Client: The target is a HIT family protein: MMADCIFCKILDGEIPSAKIYEDDDVYAFLDISQVSKGHTLVIPKKHTENIFETDSEVAEKVFSRIPRIANALKKTYQPKGLNILQNNGEFAGQTVFHLHIHLIPRYDDDKDGFDLKWETHPDEYDLQQIAEEVTKNI

The starting minibinder is: QEEEDYRRARRMFYEIAWLLKYLVYFKGLSPETAERILEAARRGGSRSSRRIAERLLERAPAR

A model of the two together, with the target as the first chain:
Amino acid sequence: MMADCIFCKILDGEIPSAKIYEDDDVYAFLDISQVSKGHTLVIPKKHTENIFETDSEVAEKVFSRIPRIANALKKTYQPKGLNILQNNGEFAGQTVFHLHIHLIPRYDDDKDGFDLKWETHPDEYDLQQIAEEVTKNI
Amino acid sequence: QEEEDYRRARRMFYEIAWLLKYLVYFKGLSPETAERILEAARRGGSRSSRRIAERLLERAPAR
């Protein structure tokens, strides 16, 4: 447990939270911001900062609980969809350095919530070359 | 060394921002006071702002 980590303090009970699920490995609670109603964070109890530092056993434990939590959100609020988002590094929008997975329910009126905009570059890259380069490091 | 200090300062700023949000929602801190503390942290007072937030966290509960 990291003494300065806000989410570790939530896990230790030093900072209260709106808990929805807890077991020996995983804790889930409502994000304070509520980008949409029901915006949930799912975190491992073991402190790890991001996906690059997370071993596969922790990753498996965290993700295995997500379907149960996501279905609870679906039953409760009947969202039109749900985004799962996990940011790694400050540039990608990570601001708390304890691995956390966002579950963001989507509704017809998501005016100021989570909005994804994609600009595509289909002719800019050689996909076979990229795949070969990445595969060398797997 | 300067890059390590910069990275540490940025992490502290994000942690202060999260603590202030928590204090507003759960401990009755006014949004206006939270904004003033956050602005002080942005202007280079991150350590003192963190200490203030932690002291507020330890004080009387909300409601």
């Amino acid at each position: 447990m990291m003494a300065d980590c806000i989410f570790c303090k939530i896990l230790d009970g030093e900072i209260p939270s709106a808990k929805i699920y807890e077991d020996d490995d995983v804790y889930a609670f409502l994000d304070i911001s509520q980008v949409s109603k029901g915006h949930t964070l799912v975190i491992p109890k073991k402190h790890t900062e991001n996906i690059f530092e997370t071993d596969s056993e922790v990753a498996e434990k965290v993700f295995s609980r997500i379907p149960r939590i996501a279905n609870a959100l679906k039953k409760t609020y009947q969202p039109k969809g749900l985004n799962i988002l996990q940011n790694n590094g400050e540039f990608a929008g990570q601001t708390v350095f304890h691995l956390h997975i966002h579950l963001i329910p989507r509704y017809d009126d998501d005016k100021d919530g989570f909005d994804l905009k994609w600009e595509t570059h289909p002719d800019e890259y050689d996909l076979q070359q990229i795949a070969e380069e990445v595969t060398k490091n797997i | 060394q300067e890059e390590e200090d910069y990275r540490r300062a940025r992490r502290m700023f994000y942690e202060i921002a999260w603590l202030l949000k928590y204090l507003v929602y759960f401990k009755g801190l006014s949004p206006e006071t939270a904004e003033r503390i956050l602005e002080a942290a942005r202007r280079g007072g991150s350590r003192s702002s963190r200490r203030i937030a932690e002291r507020l966290l330890e004080r009387a509960p909300a409601r």

Consultant: All structures and binding changes here are predictions, not measurements.

Client: In the binder's first helix, E15 grazes target D4 and I6, and Y25 rests on target I32; loop residue S30 has no steady contact. After E15M, Y25V and S30P, does the binder attach better?

Consultant: Yes, far better in the prediction, and all three carry forward. M15 settles against target D4 and I6, V25 only brushes I32, and the pose shifts. Methionine plausibly suits the hydrophobic I6 while removing a negative charge near D4, though its contribution isn't isolated.

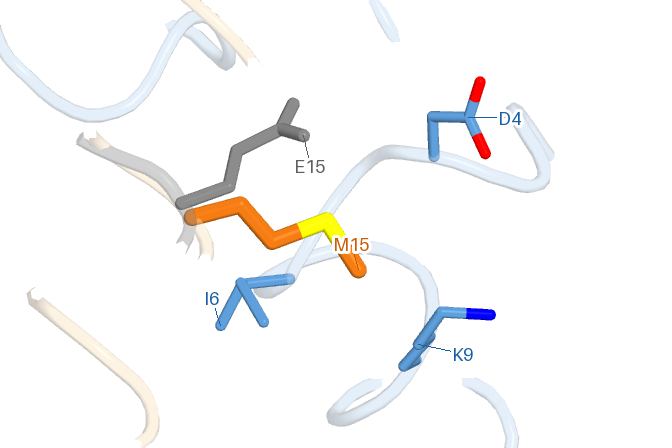
E15M beside target D4, I6 and K9, with the old side chain gray, the new orange and target residues blue. Each close-up shows one of several predicted models, with close polar atoms joined by dashes; only those that persist from model to model count as bonds in the text.

Client: Binder Y14 hydrogen-bonds to target E90 and touches T95 and F97; Y22 meets target I15, and L57 target K9. Do Y14A, Y22W and L57D strengthen or weaken the complex?

Consultant: They are predicted to weaken it greatly, leaving no reliable pose. Losing Y14's ring and hydroxyl is one possible cause.

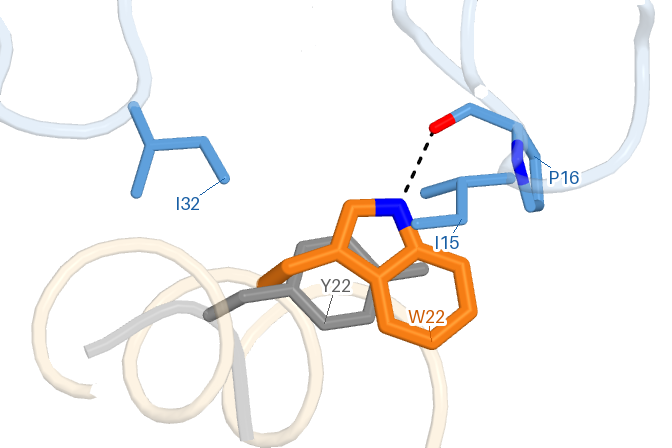
Y22W near target I15, P16 and I32.

Client: Binder M15 contacts target D4 and I6, L57 target K9, and W18 target I6, F7, I10, I15 and I32. What would you expect M15Y, W18Y and L57E to do to binding?

Consultant: Probably little, so they aren't kept. Y15 adds target C5 and K9, and E57 forms a salt bridge with K9, but the smaller Y18 reaches only target I6 and V96. Gains and losses may cancel.

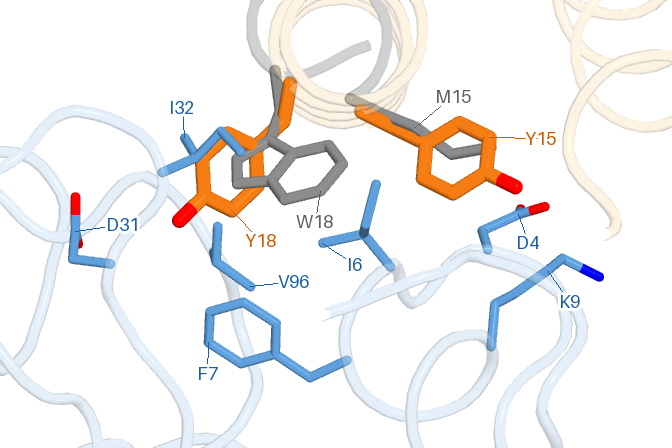
W18Y and M15Y among target D4, I6, F7, K9, I32 and V96.

Client: Binder R11 pairs with target E49 and lies against F97; L19 touches target I6, and L57 target K9. Good or bad for binding: R11K, L19K and L57K?

Consultant: Very bad, as modelled, with no dependable pose. Lysine may be unwelcome beside both the target's hydrophobic I6 and its positive K9.

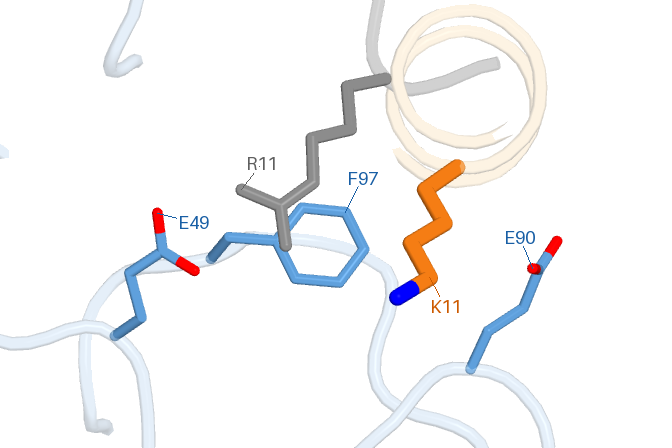
R11K overlaid on the earlier pose, near target E49, E90 and F97.

Client: Binder Y22 rests on target I15. After Y22F alone, does the binder attach better?

Consultant: No, it is predicted to attach far less well, and its placement is uncertain. Only a hydroxyl is removed, and the contacts don't explain the drop.

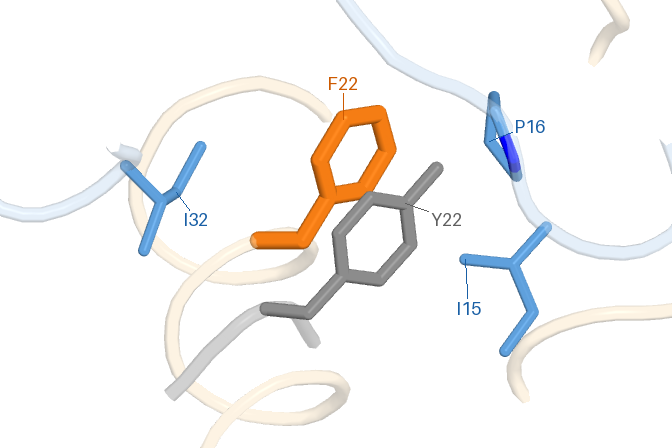
Y22F near target I15, P16 and I32.

Client: P61, in the binder's third helix, skims target E14 and P16. Does P61M strengthen or weaken the complex?

Consultant: It strengthens it in the prediction, giving the best design so far. M61 lies against target E14, and binder Y22 gains a hydrogen bond to the backbone of target P16. Methionine's reach, or relief from proline's rigidity, may help.

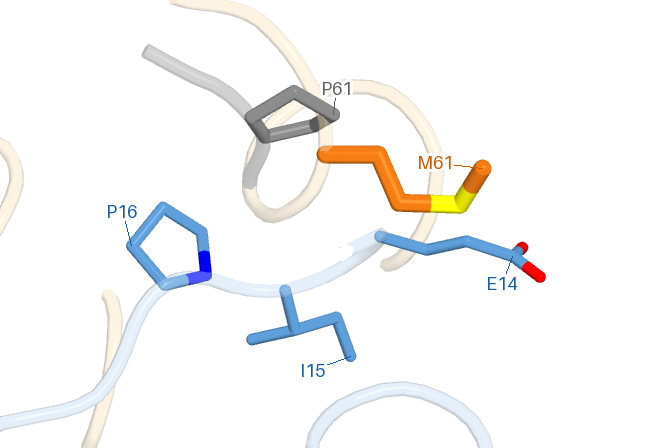
P61M beside target E14, I15 and P16.

Client: Binder M12 has no lasting contact, L19 meets target I6, and M61 target E14. What should M12V, L19R and M61Y do to binding?

Consultant: Probably weaken it sharply. No trustworthy pose emerges, but placing a charge beside target I6 is again a suspect.

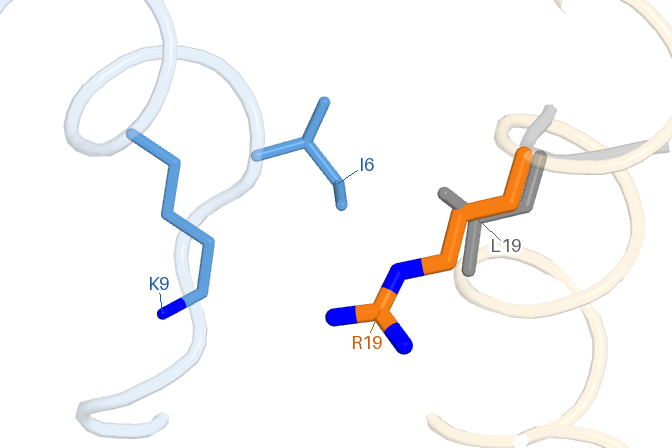
L19R overlaid on the earlier pose, near target I6 and K9.

Client: Besides its hydrogen bond, binder Y22 touches target I15, P16 and I32. F26 meets target I32, and L57 target K9 and I15. Good or bad: Y22D, F26Y and L57V?

Consultant: Very bad for predicted binding, with the pose unresolved. A short, charged aspartate probably covers that hydrophobic patch poorly.

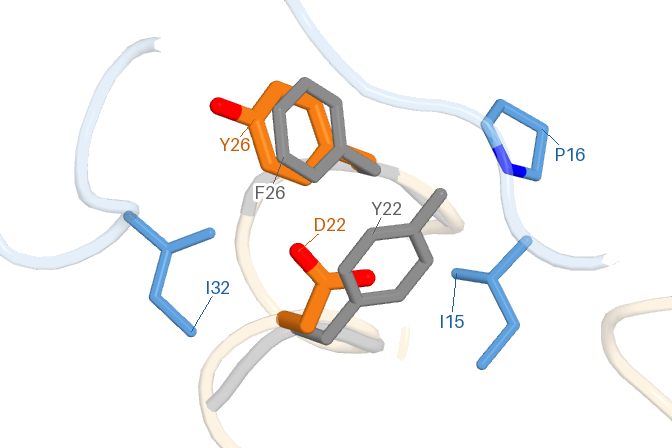
Y22D and F26Y overlaid on the earlier pose, near target I15, P16 and I32.

Client: Binder M15 touches target I6, Y22 covers that same patch, and A53 has no steady partner. After M15E, Y22F and A53M, does the binder attach better?

Consultant: No, far less well, as computed. E15 still meets target I6, F22 keeps the packing without the hydrogen bond, and M53 finds no partner. The charge beside I6 or the missing bond could be responsible.

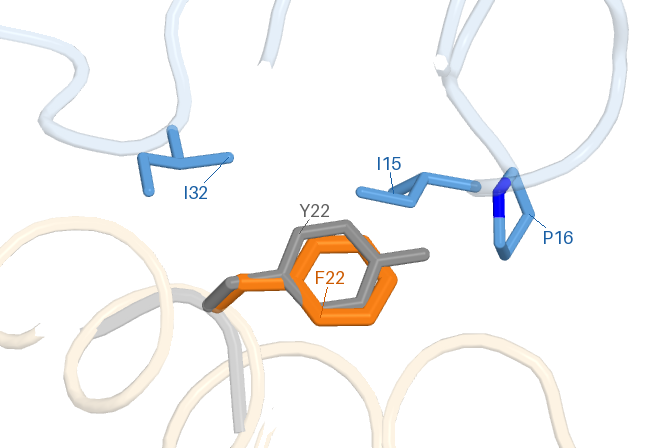
Y22F beside target I15, P16 and I32.

Client: Binder E3 has no regular contact, while M15 and Y22 sit as before. Do E3P, M15Q and Y22F strengthen or weaken the complex?

Consultant: They weaken the modelled complex greatly. Q15 retains target I6 and hydrogen-bonds to the backbone of target D4, while F22 again loses its bond. P3 stays out of contact but might disturb the helix, and glutamine may be too polar for I6.

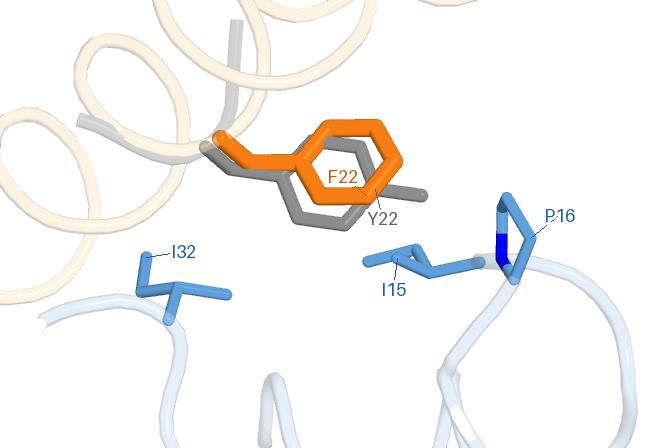
Y22F with target I15, P16 and I32.

Client: Binder K21 lies along target I32 and hydrogen-bonds to S33; R11 pairs with target E49, and Y22 bonds to target P16. What would you expect from R11N, K21T and Y22K?

Consultant: Probably much weaker binding. The mutant can't be placed reliably; it removes both a salt-bridging charge and an aromatic ring, and either could matter.

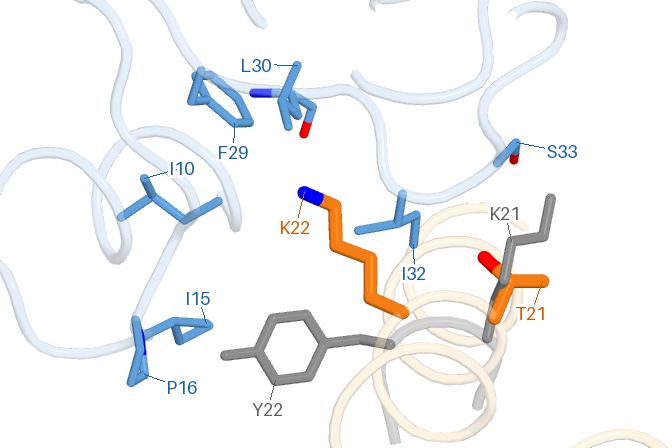
Y22K and K21T overlaid on the earlier pose, near target I15, P16, I32 and S33.

Client: Binder R7 grazes target E49 and E90, L19 meets target I6, and K21 target I32 and S33. Good or bad: R7L, L19F and K21Y?

Consultant: Very bad, the prediction says, with no settled pose. The bulky rings might crowd the interface, but that is conjecture.

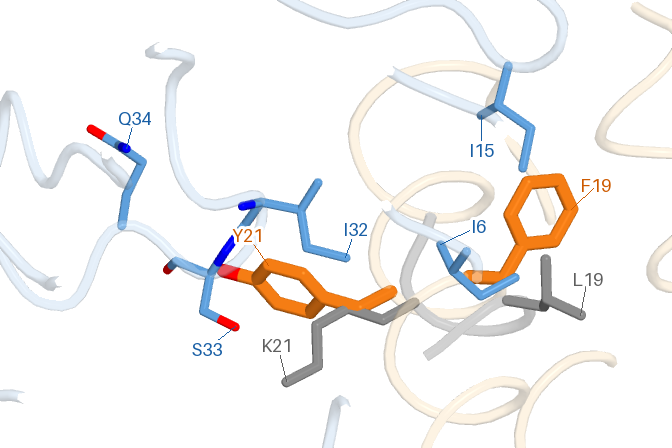
K21Y and L19F overlaid on the earlier pose, near target I6, I32 and S33.

Client: Binder K21 bonds to target S33, Y22 to target P16, and A60 brushes target I15 and P16. After K21S, Y22L and A60M, does the binder attach better?

Consultant: No, predicted attachment is far poorer, and the pose is uncertain. Shortening residues 21 and 22 may sacrifice both hydrogen bonds and some packing.

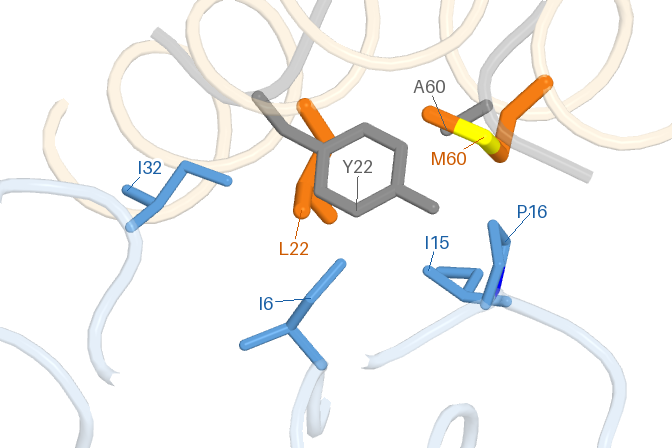
Y22L and A60M near target I6, I15, P16 and I32.

Client: With M61 present, binder Y22 touches target I15, P16 and I32 and bonds to P16. Does Y22F alone strengthen or weaken this complex?

Consultant: It does neither in the prediction, so tyrosine stays. F22 retains target I15 and P16. The hydroxyl seems dispensable here, although removing it before P61M is costly, a difference the contacts don't explain. This shifts suspicion in the two triple mutants containing Y22F toward their other substitutions, particularly the shared loss of M15.

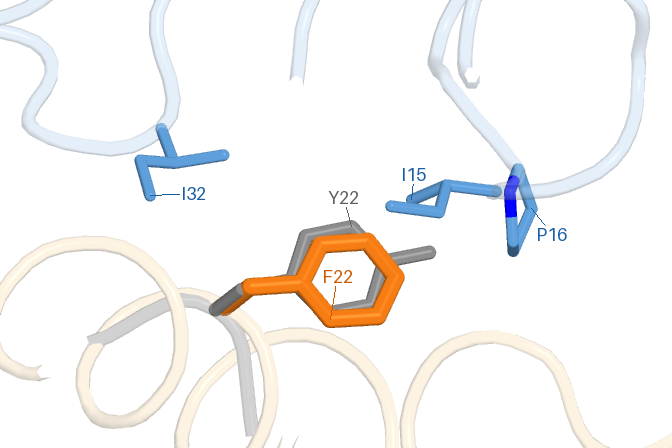
Y22F alongside target I15, P16 and I32.

Client: Binder W18 contacts target I6, F7, I10, I32 and V96; K21 meets target I32 and S33, and L57 target K9 and I15. What should W18Y, K21W and L57Y do to binding?

Consultant: Probably weaken it severely, with no credible pose. W18Y is tolerated in an earlier mutant, so the added bulk at 21 or 57 may be the problem.

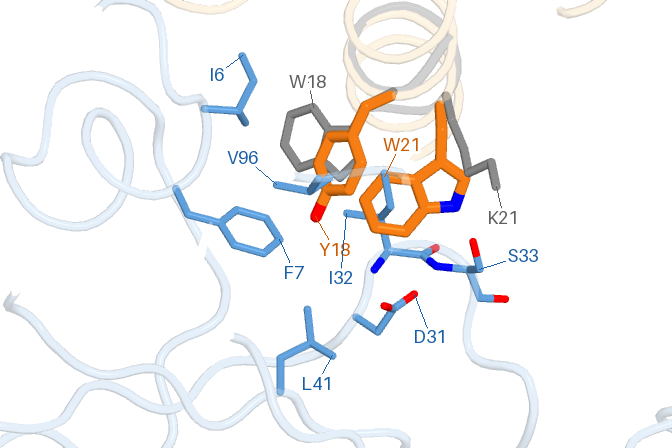
W18Y and K21W overlaid on the earlier pose, near target I6, F7, I32, S33 and V96.

Client: Binder Q1 at the chain's start, K27 in the first helix and A53 in the third all lack steady contacts. Good or bad: Q1S, K27R and A53R?

Consultant: Good for predicted binding, and all are kept. S1 stays free, R27 brushes target P16, and R53 grazes target D4, which binder M15 now touches again. Attraction between arginine and D4 may help, but such light contacts don't establish a cause.

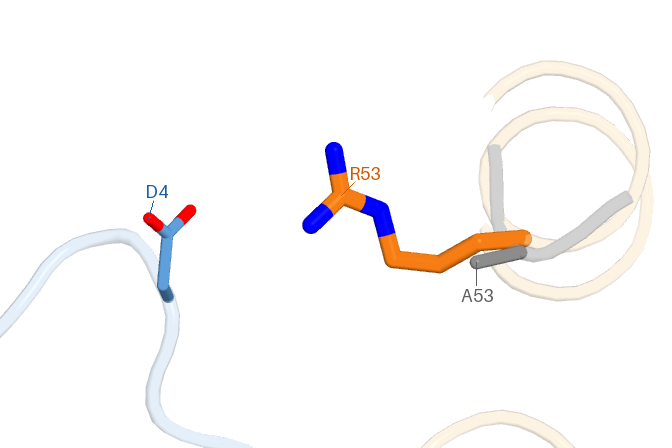
A53R near target D4.

Client: Which design is best overall?

Consultant: This one, combining E15M, Y25V, S30P, P61M, Q1S, K27R and A53R, is predicted to bind far better than the start: SEEEDYRRARRMFYMIAWLLKYLVVFRGLPPETAERILEAARRGGSRSSRRIRERLLERAMAR

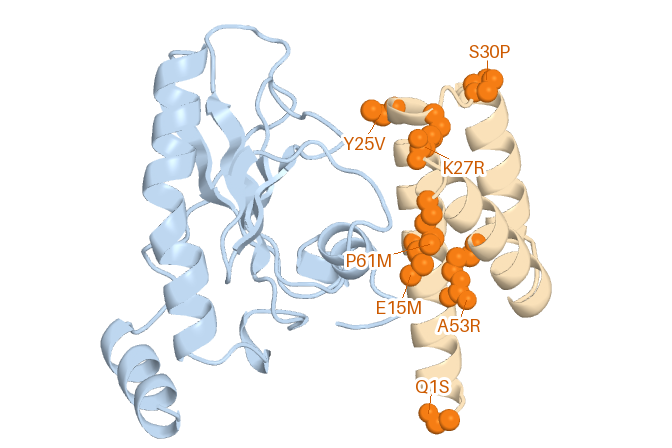
The final complex, with the target pale blue, the binder pale orange and side chains differing from the start as orange spheres.

Client: What does this target want from a binder?

Consultant: The predictions favor a hydrophobic face on the first helix: M15 and L19 against target I6, W18 across target I6, F7, I10 and I32, and F26 on target I32. Position 22 appears to suit an aromatic ring over target I15 and P16, with tyrosine the safer choice.

Around that face, the favored design pairs R7 and R11 with target E49, R10 and Y14 with target E90, and K21 with target S33. The third helix adds L57 on target K9 and M61 on target E14, with P61M the only gain traced to a single substitution.

The predictions disfavor mutants with charges at 19 or 22, glutamate or glutamine at 15, or replacements for R11, Y14 and K21, though those warnings all come from combined substitutions.